# Side-chain swaps in a nanobody against a Mesorhizobium pentapeptide repeat protein

The target is a pentapeptide repeat-containing protein from an unclassified Mesorhizobium.

Target sequence: MRAREIQRSNFQGANLTNVDFTKAELGRAQFHDADISGSRFSFANLARADFRGATFTAPIDFDRAFFFLTRIEGVDLSNSAGLSQWQLNMACGDARTELPSGLTRPEDWPCQFQQE

Starting nanobody, numbered sequentially along the chain: QVQLVESGGGLVQAGGSLRLSCAASGYSLSNYDVGWFRQAPGKEREGVAAMSPSGRKILYADSVKGRFTISRDKGKNTVYLQMDSLKPEDTATYYCAALLASASVIGKLHWGQGTQVTVSS

Modelled complex:
Amino acid sequence: MRAREIQRSNFQGANLTNVDFTKAELGRAQFHDADISGSRFSFANLARADFRGATFTAPIDFDRAFFFLTRIEGVDLSNSAGLSQWQLNMACGDARTELPSGLTRPEDWPCQFQQE
Amino acid sequence: QVQLVESGGGLVQAGGSLRLSCAASGYSLSNYDVGWFRQAPGKEREGVAAMSPSGRKILYADSVKGRFTISRDKGKNTVYLQMDSLKPEDTATYYCAALLASASVIGKLHWGQGTQVTVSS
Repeated sequence: MRAREIQRSNFQGANLTNVDFTKAELGRAQFHDADISGSRFSFANLARADFRGATFTAPIDFDRAFFFLTRIEGVDLSNSAGLSQWQLNMACGDARTELPSGLTRPEDWPCQFQQE
Repeated sequence: QVQLVESGGGLVQAGGSLRLSCAASGYSLSNYDVGWFRQAPGKEREGVAAMSPSGRKILYADSVKGRFTISRDKGKNTVYLQMDSLKPEDTATYYCAALLASASVIGKLHWGQGTQVTVSS
């Protein structure tokens, strides 16, 4: 599936294994209960996207994806590829969020943006 | 419908400063995330700075942190990027972008046409 031609308004509960979302426009996308194992989000716009409750048992490629206020509370990112500290600093996680080695939990987690 | 127009680019010597502006027309940016991206020749577009609607969340790429400042003037419906201590590596086309912060559907970034910044050594 070519990610640039996404027709859905949201992906809740979807089977999205091994999908190429390179450069996709996914602002505010909802991945609750979706299976995104093995998918690639390289250079995708993920601003305000919500990964809480997503399943990924295979590596996910987030190389240079735009993570502004992306919801990752409780998400296990330890097997993610291409994540940088800058992406985590712009995202919103919490104490349950698990990170790849070499990356640190931003001090401003959890975000307080319910009024945003 | 959403129109963003960048200005303020130009040629500047290393160590110099520029201030980019991005004026929105046809709608208010007050409920939008706003940001600046850049693209150098032969490279992918990359994020430089971003700001939430309230201004409580502001982020910078590591390569520009401490040198660049994003701000907005809601009364003028304008987003700014103050660029200080410029380096040749900052040479790129700079784009402003906006995303409506809250809506029920997947959204895309709205882009300006870009303004060129060239930093000579």

All structures and binding outcomes here are computational predictions, and none has been measured.

## L99H

The CDR3 swap L99H is predicted to boost binding, and this mutant becomes the parent. Histidine rests on target Gly27 and Ala47 just as leucine does, so the local contacts do not explain the gain. Elsewhere, binder Ser104 gains a backbone hydrogen bond to target Ser9 and binder Leu109 reaches target Phe66, suggesting that CDR3 settles differently.

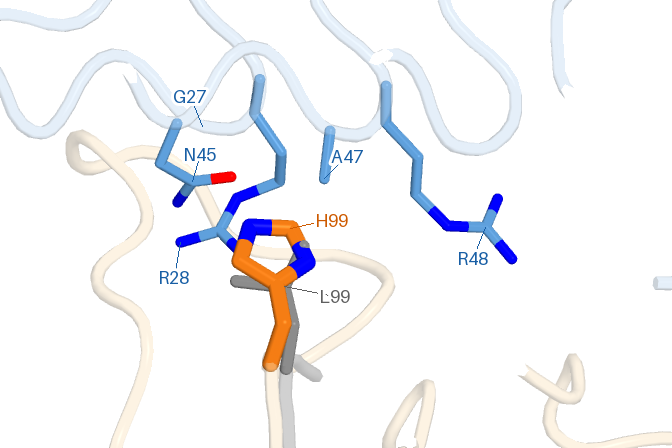
L99H near Gly27, Ala47 and Arg48, with the old side chain gray, the new one orange and target residues blue. Only one of the repeated predictions is pictured each time, with dashes for its possible hydrogen bonds; the discussion ignores those that don't recur across predictions.

## S104T

S104T, in CDR3, is predicted to be harmless but no improvement, so the parent stays. Threonine keeps the backbone hydrogen bond to target Ser9, and its extra methyl adds no contact.

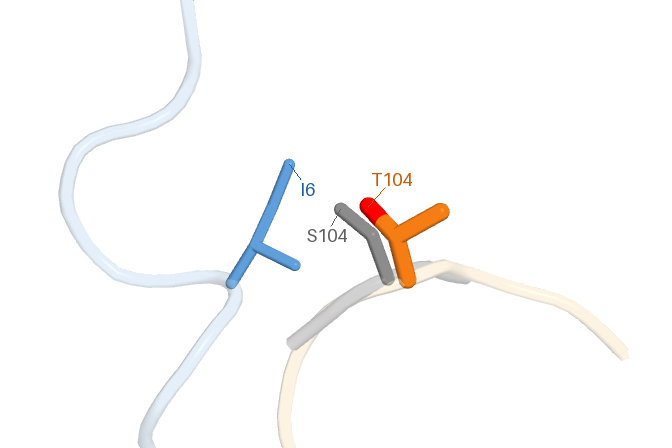
S104T with target Ile6.

## G107S

G107S is expected to give a much weaker binder and is dropped. Serine retains the CDR3 glycine's main-chain pairing with target Gly27 and adds a backbone hydrogen bond to target Asn45, but binder Leu100 loses its bond to target Arg28. A side chain here probably displaces the closely fitted loop.

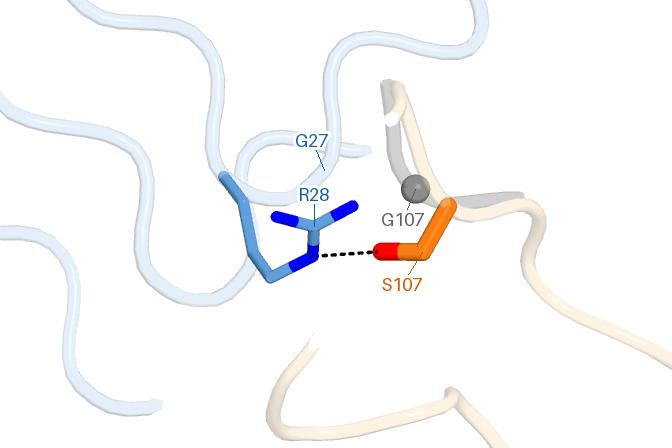
G107S with target Gly27 and Arg28.

## D33N/L100T

D33N/L100T is predicted to destabilize the complex severely and is discarded. In the parent, Asp33 of CDR1 forms a salt bridge with target Arg48 and touches target Phe68, while Leu100 of CDR3 makes a backbone hydrogen bond to target Arg28. The mutant cannot be placed reliably, and this pair alone does not separate the two swaps.

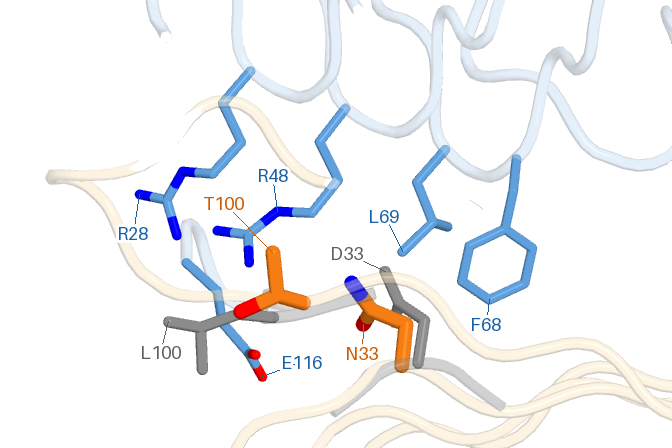
D33N/L100T near target Arg28, Arg48 and Phe68.

## M51W

The CDR2 swap M51W is far inferior by the score and is not kept. Met51 only grazes target Phe68, and the tryptophan mutant has no dependable binding geometry. The bulky ring may disturb the nanobody's own packing beneath CDR2.

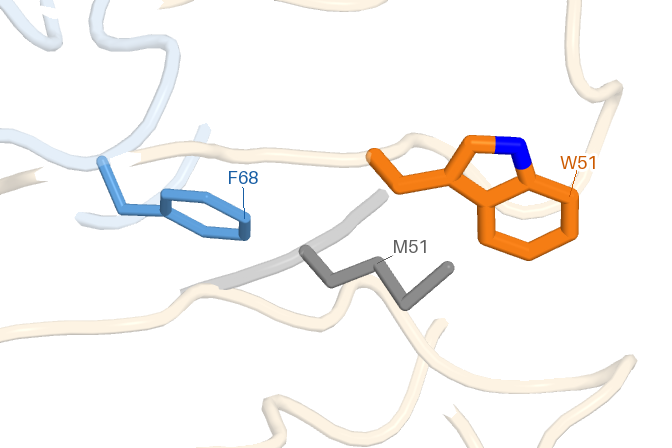
M51W with target Phe68.

## A101K/V105T

Together, the CDR3 swaps A101K/V105T are predicted to stabilize the complex, giving a new parent. Lysine lies against target Arg48 as alanine does, and threonine keeps valine's backbone hydrogen bond to target Arg28. Both swaps add polarity, but these contacts single out neither as the cause.

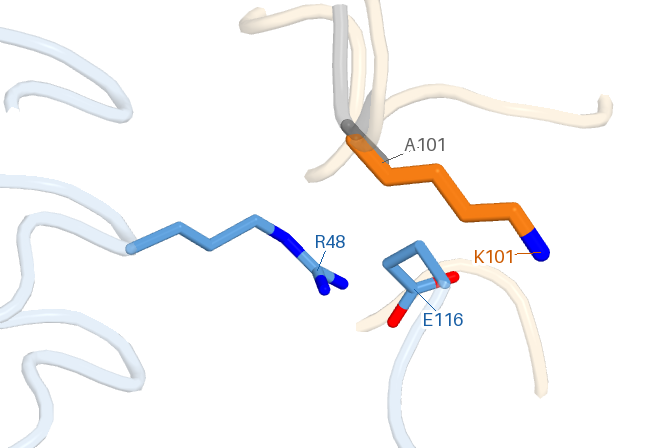
A101K with target Arg48 and Glu116.

## S102Y

Predicted binding is essentially unchanged by S102Y, and the parent stands. The CDR3 serine only brushes target Arg28. Tyrosine also reaches target Glu116, but both contacts are apparently too glancing to matter.

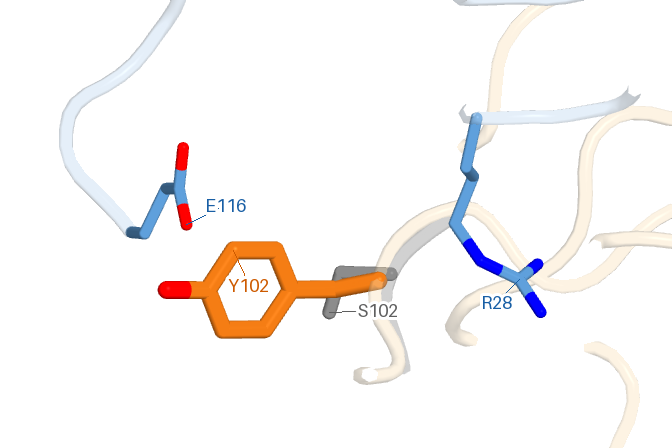
S102Y with target Arg28 and Glu116.

## D33N

D33N alone is predicted to diminish binding sharply and is rejected. Again, no reliable bound arrangement emerges. Asparagine is close to aspartate in size but uncharged, which points to the salt bridge with target Arg48 as an anchor. This swap could account for the D33N/L100T result by itself.

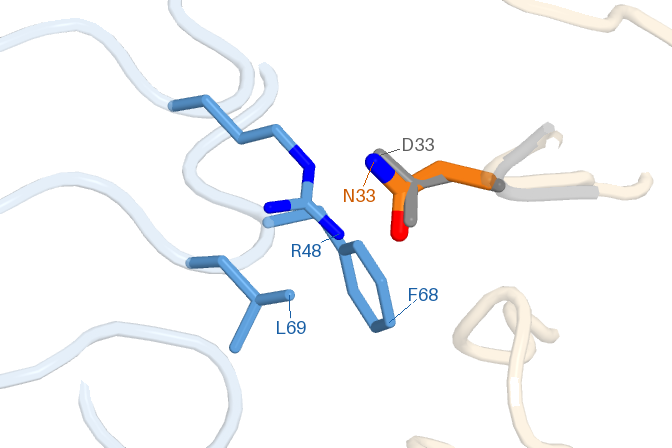
D33N, laid onto the earlier design's pose, with target Arg48, Phe68 and Leu69.

## L100M

L100M is level with the parent by the score and is not adopted. Both residues hydrogen-bond to target Arg28 through the backbone, which a similarly sized hydrophobic side chain can evidently preserve.

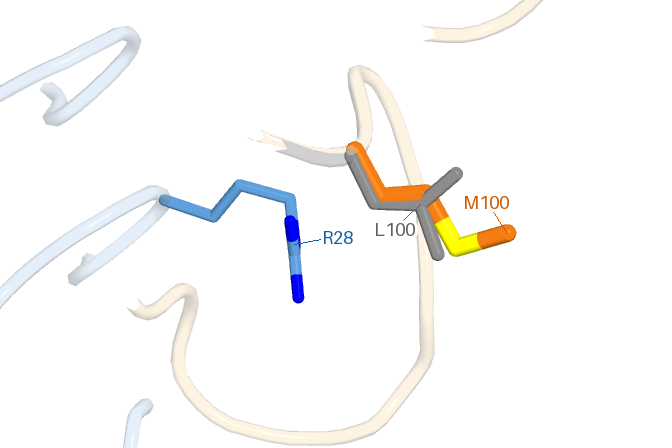
L100M with target Arg28.

## H99I

H99I is predicted to be very harmful, so histidine stays. In this parent, His99 contacts target Gly27, Ala47 and Arg48, whereas isoleucine keeps only Ala47 and adds target Phe66. Binder Leu100 and Ala103 lose their backbone bonds to target Arg28, and binder Gly107 gains one to target Asn45. Unlike leucine and histidine, isoleucine branches next to the backbone, which may push CDR3 out of position.

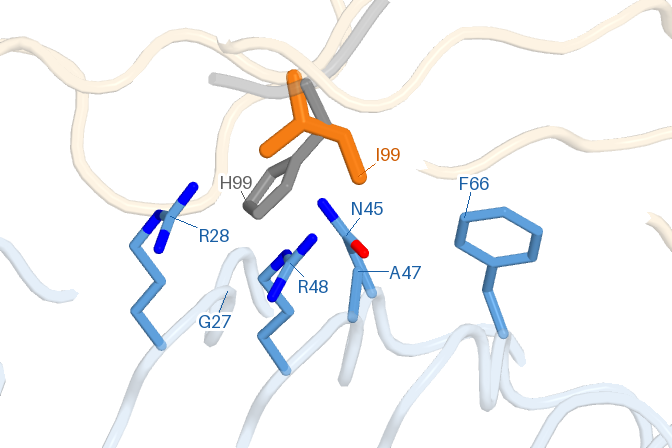
H99I with target Gly27, Ala47, Arg48 and Phe66.

## S102D/I106N

The CDR3 mutant S102D/I106N is expected to be a far weaker binder and is set aside. Aspartate, like serine, hardly meets target Arg28. Ile106 nestles among target Gln7, Arg8, Ser9, Leu26 and Ala29, and asparagine trades that packing for a hydrogen bond to Gln7. Backbone bonds from binder Ala103 and Ser104 also disappear. Lost hydrophobic packing is the likelier cause, although neither swap is tested alone.

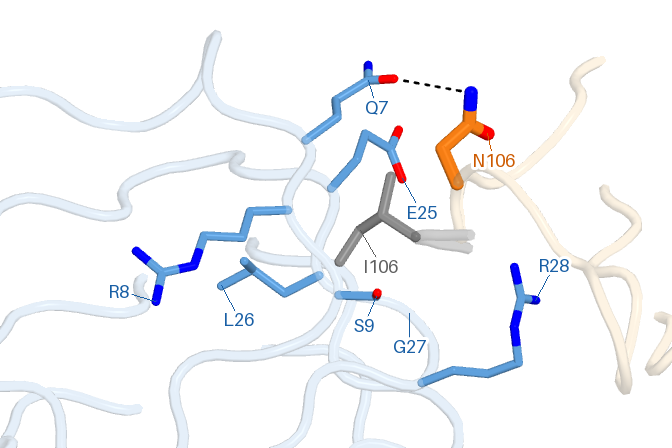
I106N with target Gln7, Arg8, Ser9 and Leu26.

## L59E

L59E, in CDR2, is superior by the score and becomes the parent. Leucine lies against Trp86, Asn89 and Met90 in a helical part of the target. Glutamate keeps the latter two, loses Trp86 and brings a like charge near target Asp108. These contacts do not account for the improvement.

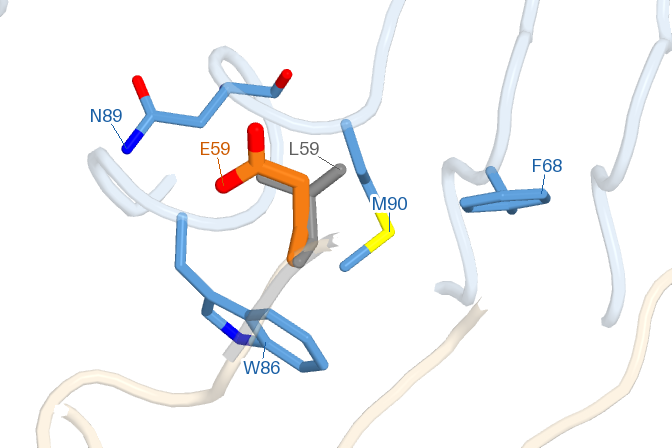
L59E with target Trp86, Asn89 and Met90.

## D33I/S104T

D33I/S104T is predicted to diminish binding and is not carried forward. Isoleucine replaces the salt bridge with packing on target Arg48, Phe66, Phe68 and Leu69. Thr104 has no stable target contact, and binder Leu100 and Thr105 lose their backbone bonds to target Arg28. Since S104T was neutral in an earlier parent, the missing charge is the main suspect. Hydrophobic packing may partly compensate, as the predicted loss is smaller than with D33N.

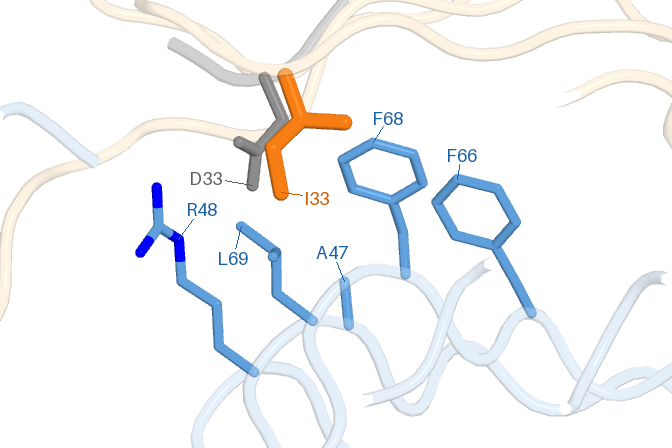
D33I with target Arg48, Phe66, Phe68 and Leu69.

## K101A

The reversion K101A leaves predicted binding about the same, and the parent retains lysine. Alanine still touches target Arg48 but gives up lysine's packing on target Glu116 and the hydrogen bond to its backbone. Those contacts appear dispensable, hinting that V105T contributes to the earlier paired gain.

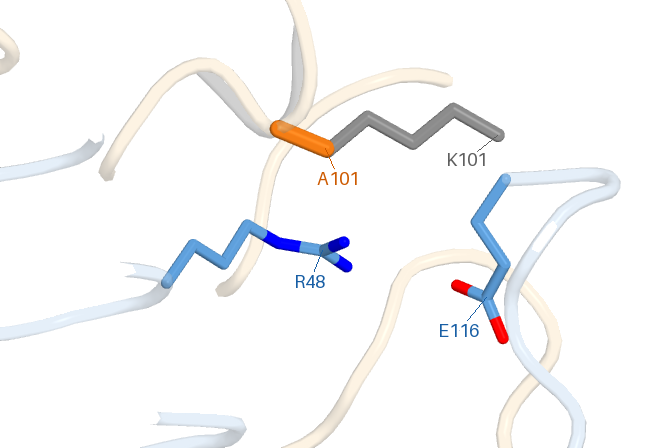
K101A with target Arg48 and Glu116.

## G107L

G107L is predicted to destabilize the complex greatly, so glycine remains. Leucine keeps the main-chain pairing with target Gly27, packs against it and, like serine, gains a backbone bond to target Asn45. However, binder Ala103 and Ser104 lose their backbone bonds to target Arg28 and Ser9. Small polar and large hydrophobic side chains both seem to unseat the loop.

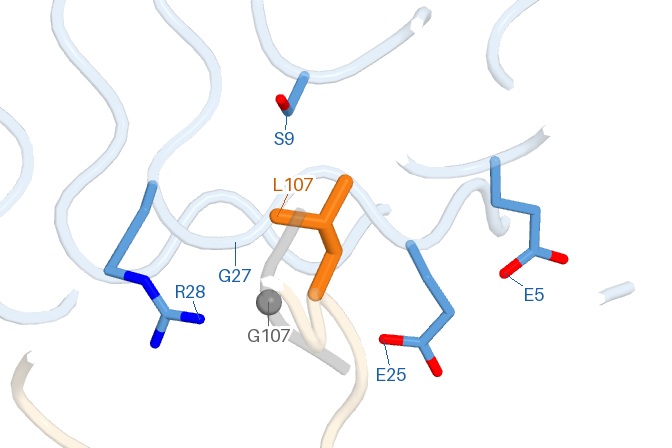
G107L with target Ser9, Glu25, Gly27 and Arg28.

## K57I

The CDR2 swap K57I is predicted to be harmful and is left out. Lys57 runs along target Phe68, Leu69 and Met90, hydrogen-bonds to the backbone of target Asn89 and forms a salt bridge with target Asp108. Isoleucine keeps only the Phe68 and Leu69 contacts, presumably lacking the reach and charge for the rest.

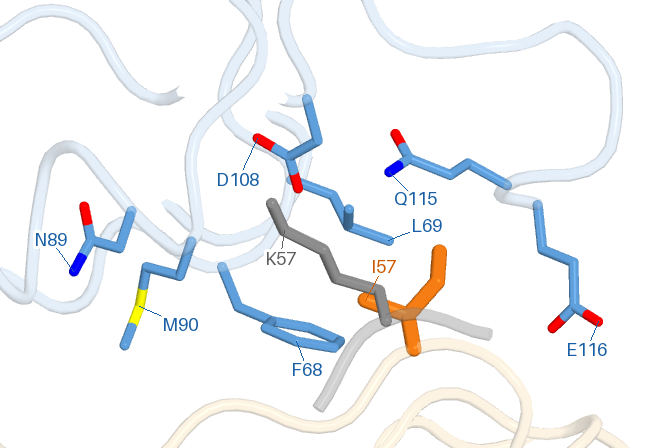
K57I with target Phe68, Leu69, Asn89, Met90 and Asp108.

## Final design and target preferences

The best design carries L59E/L99H/A101K/V105T and is expected to be a much stronger binder than the starting nanobody, with a confidently modelled interface.

Final sequence: QVQLVESGGGLVQAGGSLRLSCAASGYSLSNYDVGWFRQAPGKEREGVAAMSPSGRKIEYADSVKGRFTISRDKGKNTVYLQMDSLKPEDTATYYCAAHLKSASTIGKLHWGQGTQVTVSS

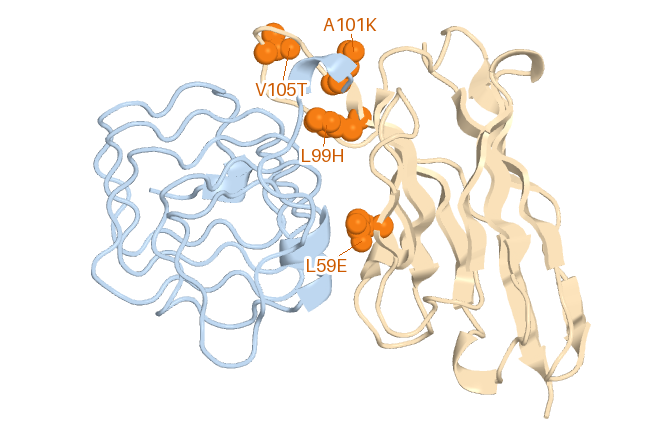
The final complex, with the target pale blue, the binder pale orange and side chains that differ from the start as orange spheres.

The predictions favor two charged anchors on the binder: Asp33 against target Arg48, and the long, positive Lys57 reaching target Asp108. Between them, target Phe66 and Phe68 form an aromatic patch covered by binder Phe37, Ala50 and Ser52, although these positions are not varied.

They also favor a CDR3 whose backbone bonds to target Ser9, Glu25, Gly27 and Arg28. This fit appears to need glycine at binder position 107 and hydrophobic packing at 106, and it works best with histidine among the residues tried at 99. Glutamate is preferred to leucine at 59, for unclear reasons. Positions 100, 101, 102 and 104 each tolerate a swap without a predicted gain.

The changes to avoid are neutralizing Asp33 or Lys57, adding a side chain at 107, and placing isoleucine at 99, tryptophan at 51 or, probably, asparagine at 106. An added contact is a poor trade when it costs CDR3 its existing backbone bonds.